# Fitting a minibinder to a Bet v I/major latex protein domain

The site on this Bet v I/Major latex protein domain-containing protein from Tetracentron sinense posed a problem of mixed chemistry. Histidines and acidic side chains lay among hydrophobic residues, much of them on loops. A binder had to cover the nonpolar surface while accommodating polar groups that would otherwise face water.

Target sequence: MATISKIEIPIKTSADKFYGIFRHNISHLVDVLPDHYKGMEVVEGDGKTEGSVRHWNFHLGTPMVVKERIGAIDDENKSITFCVFEGDINTHYSTFNATMQVCTEGDGSLVKWSLEFEKTNEEVPHPEHFMELFEKITKEMDAHLLKA

Starting minibinder: EERMYEYVAKHIDDLSLAGLRFIRYQVLTEILPDPNVDVDELSDYFDVFQAAYEKYKDDPKKAEVLRQIRDAVDAARRARQ

Computed backbone of the complex, before any changes:
């Protein structure tokens, strides 16, 4: 049975600008968080539209190779889903779908992450370290964009 | 490629409880059961987790996780002597 974990992070960057990175320029993660994101390659489709597949070299505790498919895109509501379906994450989580939505709030934005997951066995911990990574990604990207 | 003990050493000032809990899971279920992890490598794991334990021993939750990892690594190292 799938479980959903959620966090919300207030940021100062506008919703259009922040969402635009994840929607159109996701490879910027390699520049902004080089300790975690080591490289990305588009392996199916154009890498920007629903159904495209991306291959990541990624570090969190250990080096990982990760394939993700771009899932639902809702540009009107600034929501995009990343479906991890192959690689090292899936040895622990048979379902791993991250959705980011960015909402205008006050002078800035509220970034909402939800992670839908299923564990490959009951001894696997909840993916709290990935939720922490989403928060780190959000805060560091916001800081990066404010310098521009 | 970077080994987990190298990652822990590099990031020793920034180890979260959630990260440590997942590292414990990986050590217990992936590293210690692997017969290709020899005594020298287990000693590297022990040294890193002992250092991490000393750094975080005033944080009760992190210290307990680190103690569990260190003790399991030590037991595995003794068994492989």

All structures and binding effects described here came from computation, and none was measured. Each round edited the working design, meaning the best binder so far.

At the start, the binder's first helix placed M4, Y7 and H11 against the target's T62, G61 and D35, respectively. Binder S16, in the following loop, hydrogen-bonded to target E132. From the second helix, A18, F22 and Y25 covered a target patch that included H92, P125 and H129, while E30 hydrogen-bonded to H92.

## The two helices and the loop between them

In round 1, the Y7->D, F22->Y variant's affinity was estimated to be far lower than the working design's. Binder Y7 had rested on target G61, and F22 on the target's H92, Y93, P125 and H129. Both edits made packing residues more polar, but the variant could not be placed reliably, leaving the cause unresolved.

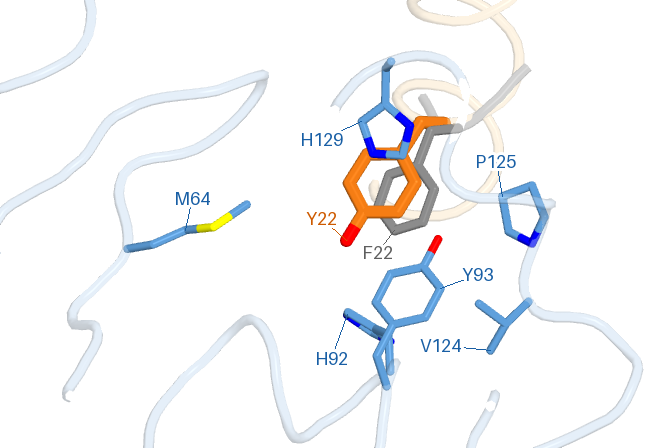
F22->Y near the target's H92, Y93, P125 and H129, with the old side chain gray, the new one orange and target residues blue. The close-ups each come from a single predicted structure, whose polar contacts are dashed; the text follows the consensus of the predictions, so the two can differ.

Round 2 paired A18->S with G19->T, and the modelled variant was seemingly a much weaker binder. Binder A18 had packed against the target's E128 and H129. Serine kept E128 and hydrogen-bonded to E132, but lost H129. Threonine, like glycine before it, only grazed target H129 and E132. The new hydrogen bond apparently did not cover the pair's cost.

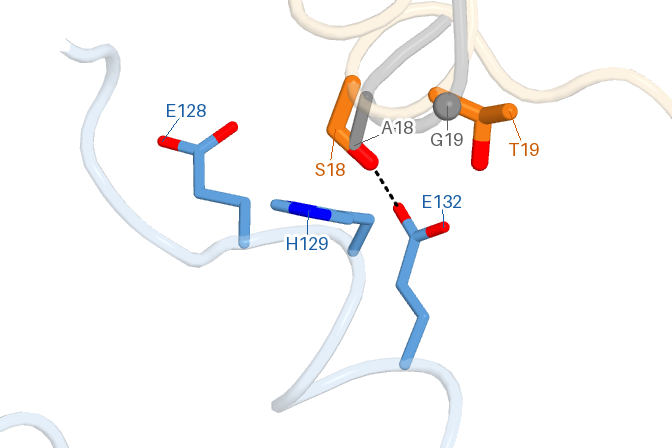
A18->S and G19->T beside the target's E128, H129 and E132.

The binder carrying F22->Y alone, in round 3, was predicted to underperform the working design. The ring still met the target's P125 and H129 but no longer packed on H92 or Y93. In this setting, the added hydroxyl seemed to disturb the fit without finding a hydrogen-bond partner.

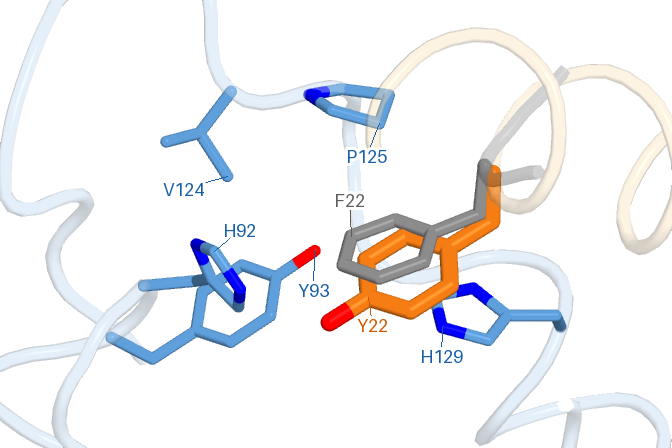
F22->Y among the target's H92, Y93, V124, P125 and H129.

In round 4, M4->Y with S16->R was computed to be very harmful to binding. The edits replaced a flexible methionine lying on target T62 and a small serine bonded to target E132. Arginine might have been expected to suit that glutamate, but no trustworthy complex emerged to show what either bulkier residue did.

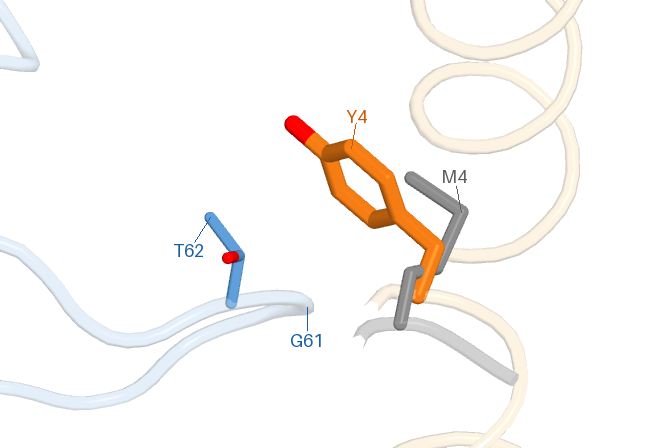
M4->Y next to the target's G61 and T62.

Round 5 combined E2->D and Y7->W, giving an estimated affinity above the working design's. Binder position 2 stayed peripheral, brushing target P63 and losing a faint touch on H59. Tryptophan packed on target G61 as tyrosine had. Glycine leaves backbone exposed, so a broader ring plausibly covered it better, though neither edit was tested alone. Both were carried forward.

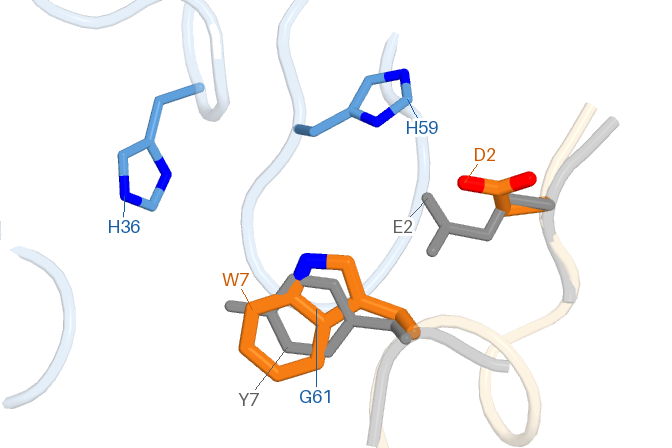
Y7->W and E2->D, with the target's H36, H59 and G61.

## The target's H92 and H129 patch

With F22->Y and E30->Q in round 6, the modelled binder appeared weaker. Tyrosine again kept the target's P125 and H129 while giving up H92 and Y93. Glutamine packed on H92 where glutamate had hydrogen-bonded, and binder Y25 gained a bond to that histidine. The resemblance to round 3 suggested the same poor seating of the ring.

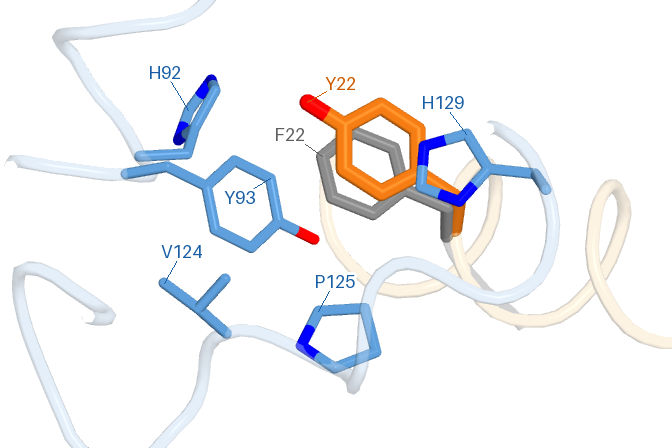
F22->Y shown with the target's H92, Y93, P125 and H129.

Round 7's binder, carrying G19->E and F22->Y, was predicted to outperform the working design. This time Y22 left the target's Y93 and P125, packed on L60, M64, H92 and H129, and hydrogen-bonded to H92. The binder's first helix also gained packing, with M4 on target G61, W7 on H59 and H11 on D35.

Binder E19 itself sat near target E132, a like-charge pairing that did not explain the gain. Replacing a flexible glycine may have steadied or shifted the helix so that tyrosine could fit, but G19->E was never tested alone. Both edits entered the working design.

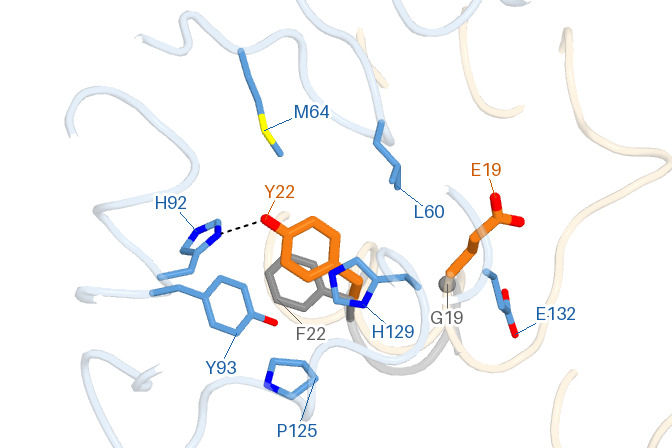
F22->Y and G19->E amid the target's L60, M64, H92, H129 and E132.

For predicted binding, round 8's E19->A and E30->V were strongly detrimental. Alanine removed the like charge near target E132, while valine could not keep the hydrogen bond to target H92, which binder Y25 now bonded instead. Binder M4, W7 and Y22 lost packing on the target's G61, H59 and L60, respectively. Any relief from repulsion was apparently outweighed.

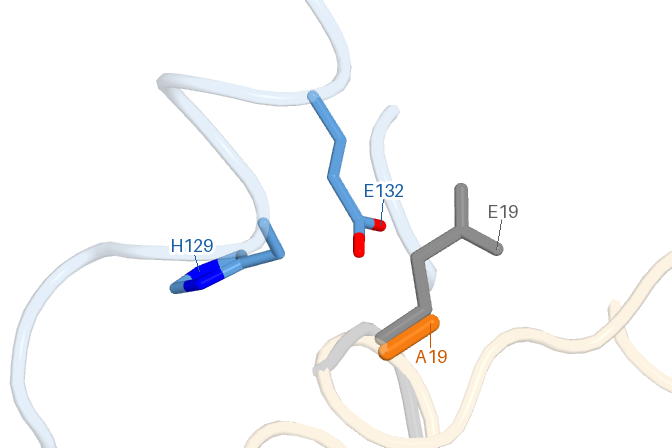
E19->A near the target's H129 and E132.

## The target's H59 to T62 stretch and its surroundings

In round 9, the affinity of the W7->F, A18->M variant was estimated to fall far below the working design's. Binder W7 had by then been packing on the target's H36, H59, L60 and G61 and hydrogen-bonding to the D35 backbone. Phenylalanine lacks that donor, and methionine may have crowded alanine's place against target E128 and H129. Without a dependable pose, both explanations remained conjecture.

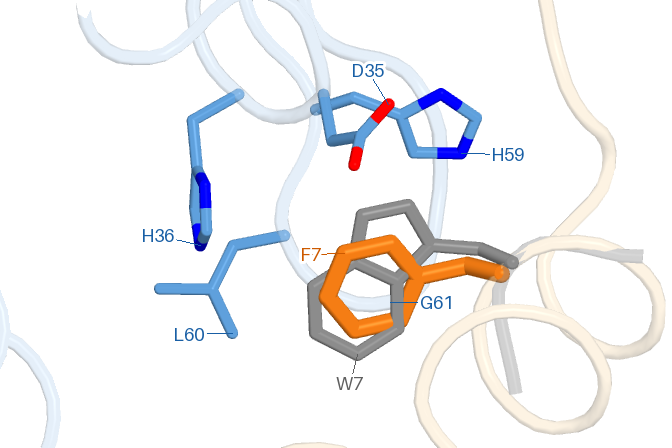
W7->F laid onto the earlier design's pose, beside the target's D35, H36, H59, L60 and G61.

Round 10 made R3->K and M4->I, and the modelled variant looked a much weaker binder. Lysine lost arginine's marginal touch on target H59. Isoleucine kept target T62 but not G61, and binder W7 and H11 also lost packing, although Y22 gained target P125. A branched side chain may have suited this spot less well than pliable methionine.

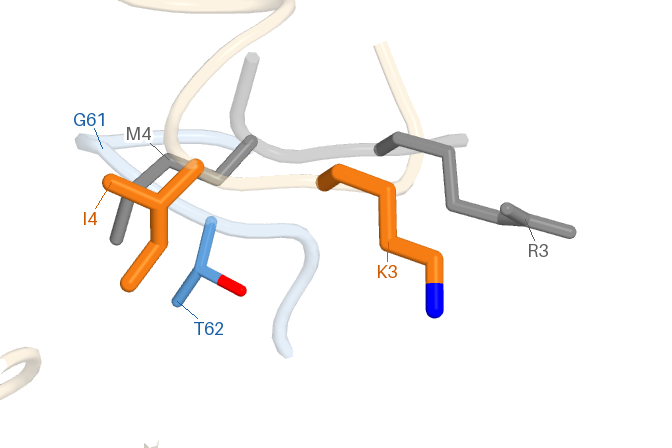
M4->I and R3->K, with the target's G61 and T62.

Carrying W7->G and H11->F, the round 11 binder was predicted to trail the working design by a wide margin. Glycine barely reached the target's H59 and G61. Phenylalanine extended position 11's packing from target D35 to H36 and H59, while binder Y22 traded target L60 and M64 for Y93 and P125. A ring one helical turn away seemed unable to stand in for tryptophan.

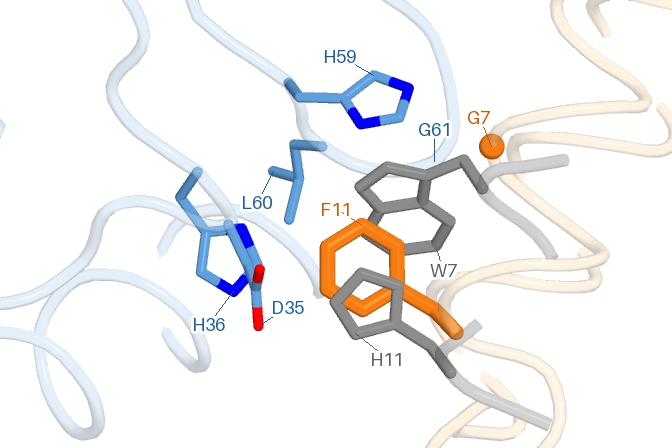
W7->G and H11->F facing the target's D35, H36, H59, L60 and G61.

In round 12, W7->N with Y22->F was computed to be highly damaging. Asparagine only skimmed the target's G61 and P63. Phenylalanine returned to its original target partners, H92, Y93, P125 and H129, with no hydroxyl to bond to H92. Binder Q26 also lost its hydrogen bond to the target's L60 backbone and its packing on T62. With both helices affected, the loss could not be assigned to one edit.

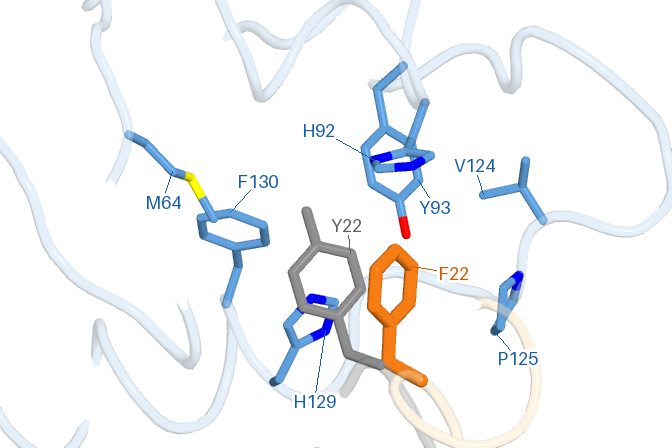
Y22->F among the target's M64, H92, Y93, P125 and H129.

Round 13's M4->F, Y22->Q variant had a far lower estimated affinity than the working design. A rigid ring replaced the methionine on the target's G61 and T62. Glutamine could still form hydrogen bonds, but lacked the aromatic face that had met the target's L60, M64, H92 and H129. The model settled on no credible arrangement, so the new contacts were unknown.

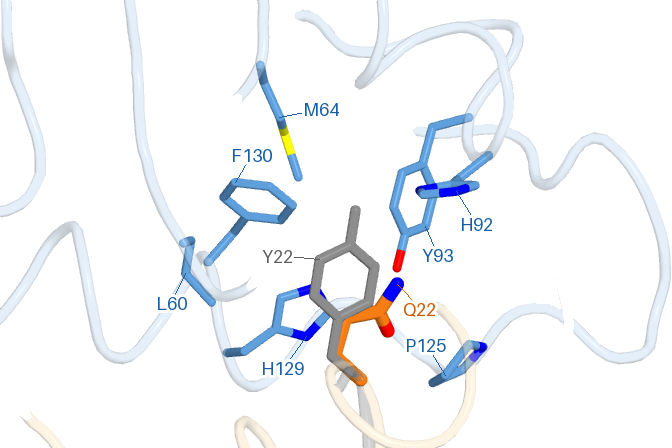
Y22->Q overlaid on the earlier design's pose, near the target's L60, M64, H92 and H129.

Round 14 joined M4->F to A18->L, seemingly producing a much weaker binder in the model. Again the complex was too uncertain to read. Leucine may have been too large for alanine's seat against the target's E128 and H129, but M4->F, shared with round 13, could equally have been responsible.

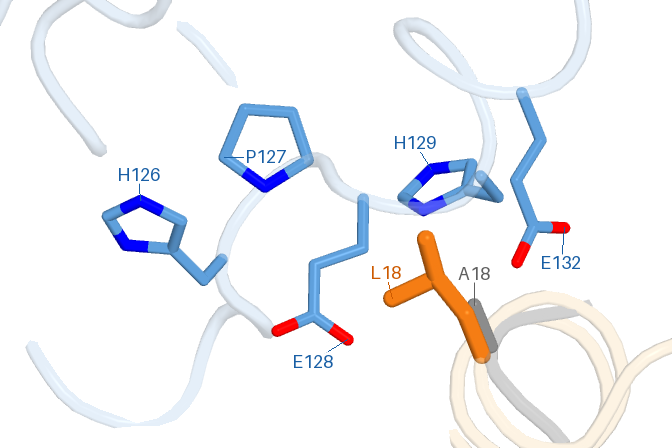
A18->L placed on the earlier design's pose, by the target's E128, H129 and E132.

## Along the binder's second helix

The round 15 binder, carrying I23->Y, was predicted to roughly match the working design. Tyrosine packed on target G61, which isoleucine had scarcely reached, and binder W7 and Y25 gained contacts with target D35 and H92, respectively. However, binder M4 lost target G61 and T62, and Y22 lost L60. Gains and losses appeared to cancel, and the edit was not kept.

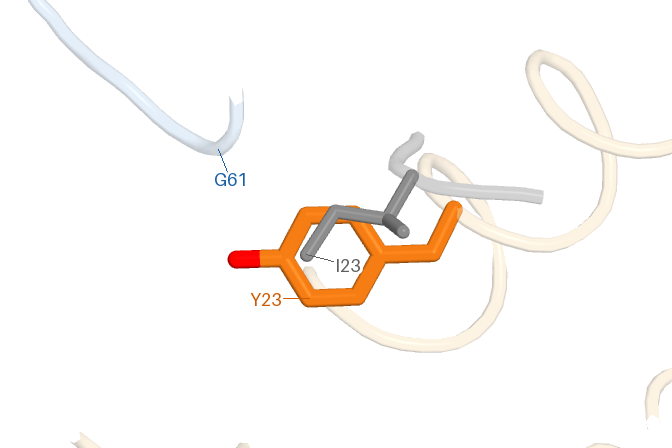
I23->Y beside the target's G61.

In round 16, I31->Y was computed to harm binding severely. Both side chains only grazed target T62, so the local contacts offered no explanation. Farther away, binder Y22 gained target P125, but M4 lost G61 and W7 lost H59 and L60. The larger residue may have altered how the binder's helices sat together.

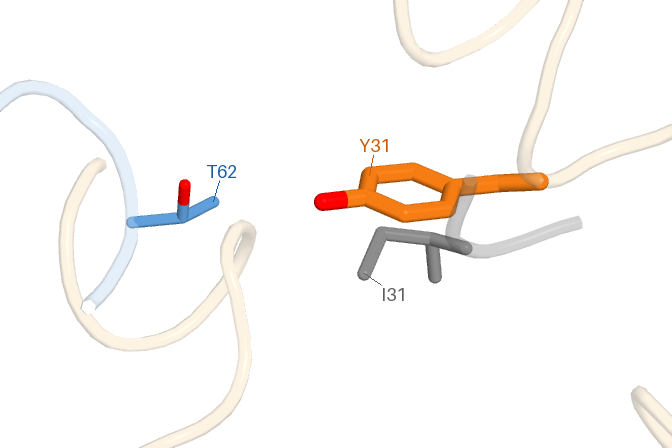
I31->Y near the target's T62.

In round 17, the E19->R variant's affinity was estimated to be far below the working design's. Reversing the charge removed the apparent repulsion from target E132, yet arginine packed on target L60 and formed no salt bridge. Binder Y22 lost L60 and moved onto target Y93 and P125, while M4 and H11 lost target G61 and D35. As in round 8, replacing the glutamate coincided with a rearranged interface, suggesting that it helped set the pose.

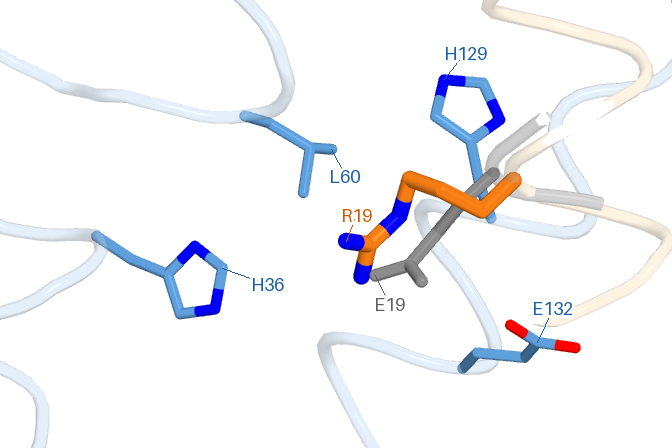
E19->R among the target's H36, L60, H129 and E132.

Round 18 made E30->Q alone, and the modelled variant was seemingly a stronger binder. Glutamine hydrogen-bonded to target H92 just as glutamate had, so the contacts did not explain the gain. A neutral amide may cost less to withdraw from water than a carboxylate. In round 6, the same edit had accompanied a differently seated Y22, without E19, and had not made this bond. Here it was kept.

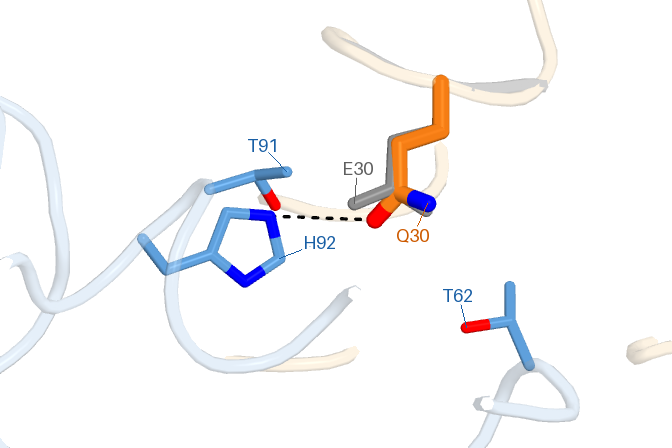
E30->Q beside the target's T62, T91 and H92.

## The interface as a whole

The best design came from round 18 and carried E2->D, Y7->W, G19->E, F22->Y and E30->Q. Its predicted binding was far better than the starting design's, and its interface was modelled with confidence.

Final minibinder: EDRMYEWVAKHIDDLSLAELRYIRYQVLTQILPDPNVDVDELSDYFDVFQAAYEKYKDDPKKAEVLRQIRDAVDAARRARQ

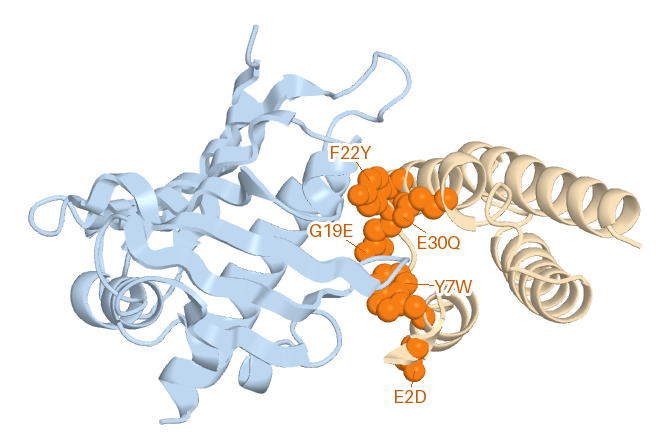
The whole final complex, with the target pale blue, the binder pale orange and side chains that differ from the start as orange spheres.

On the binder's first helix, the predictions favored a broad aromatic at position 7, where tryptophan covered the target's H36, H59, L60 and G61. They also favored keeping flexible M4 on target G61 and T62. Binder H11 packed on target D35, and K10, never varied, formed a salt bridge with it.

On the second helix, they favored small A18 against target E128 and H129, with S16 in the preceding loop bonded to E132. Tyrosine at 22, packing on target M64, H92 and H129 and bonding to H92, was favored only alongside E19. Neutral Q30 supplied another hydrogen bond to H92. Two unedited binder residues completed the surface: Y25 lay on target H92 and E123 to P125 and bonded to N121, while Q26 bonded to T62 and the L60 backbone.

The predictions argued against shrinking W7, enlarging A18, or putting rings or branching at position 4, although that evidence came from paired edits. Single edits argued directly against tyrosine at 31 and arginine at 19. Above all, they favored judging an edit by how both helices sat afterward, since an added contact or a better-matched charge could come with lost packing elsewhere.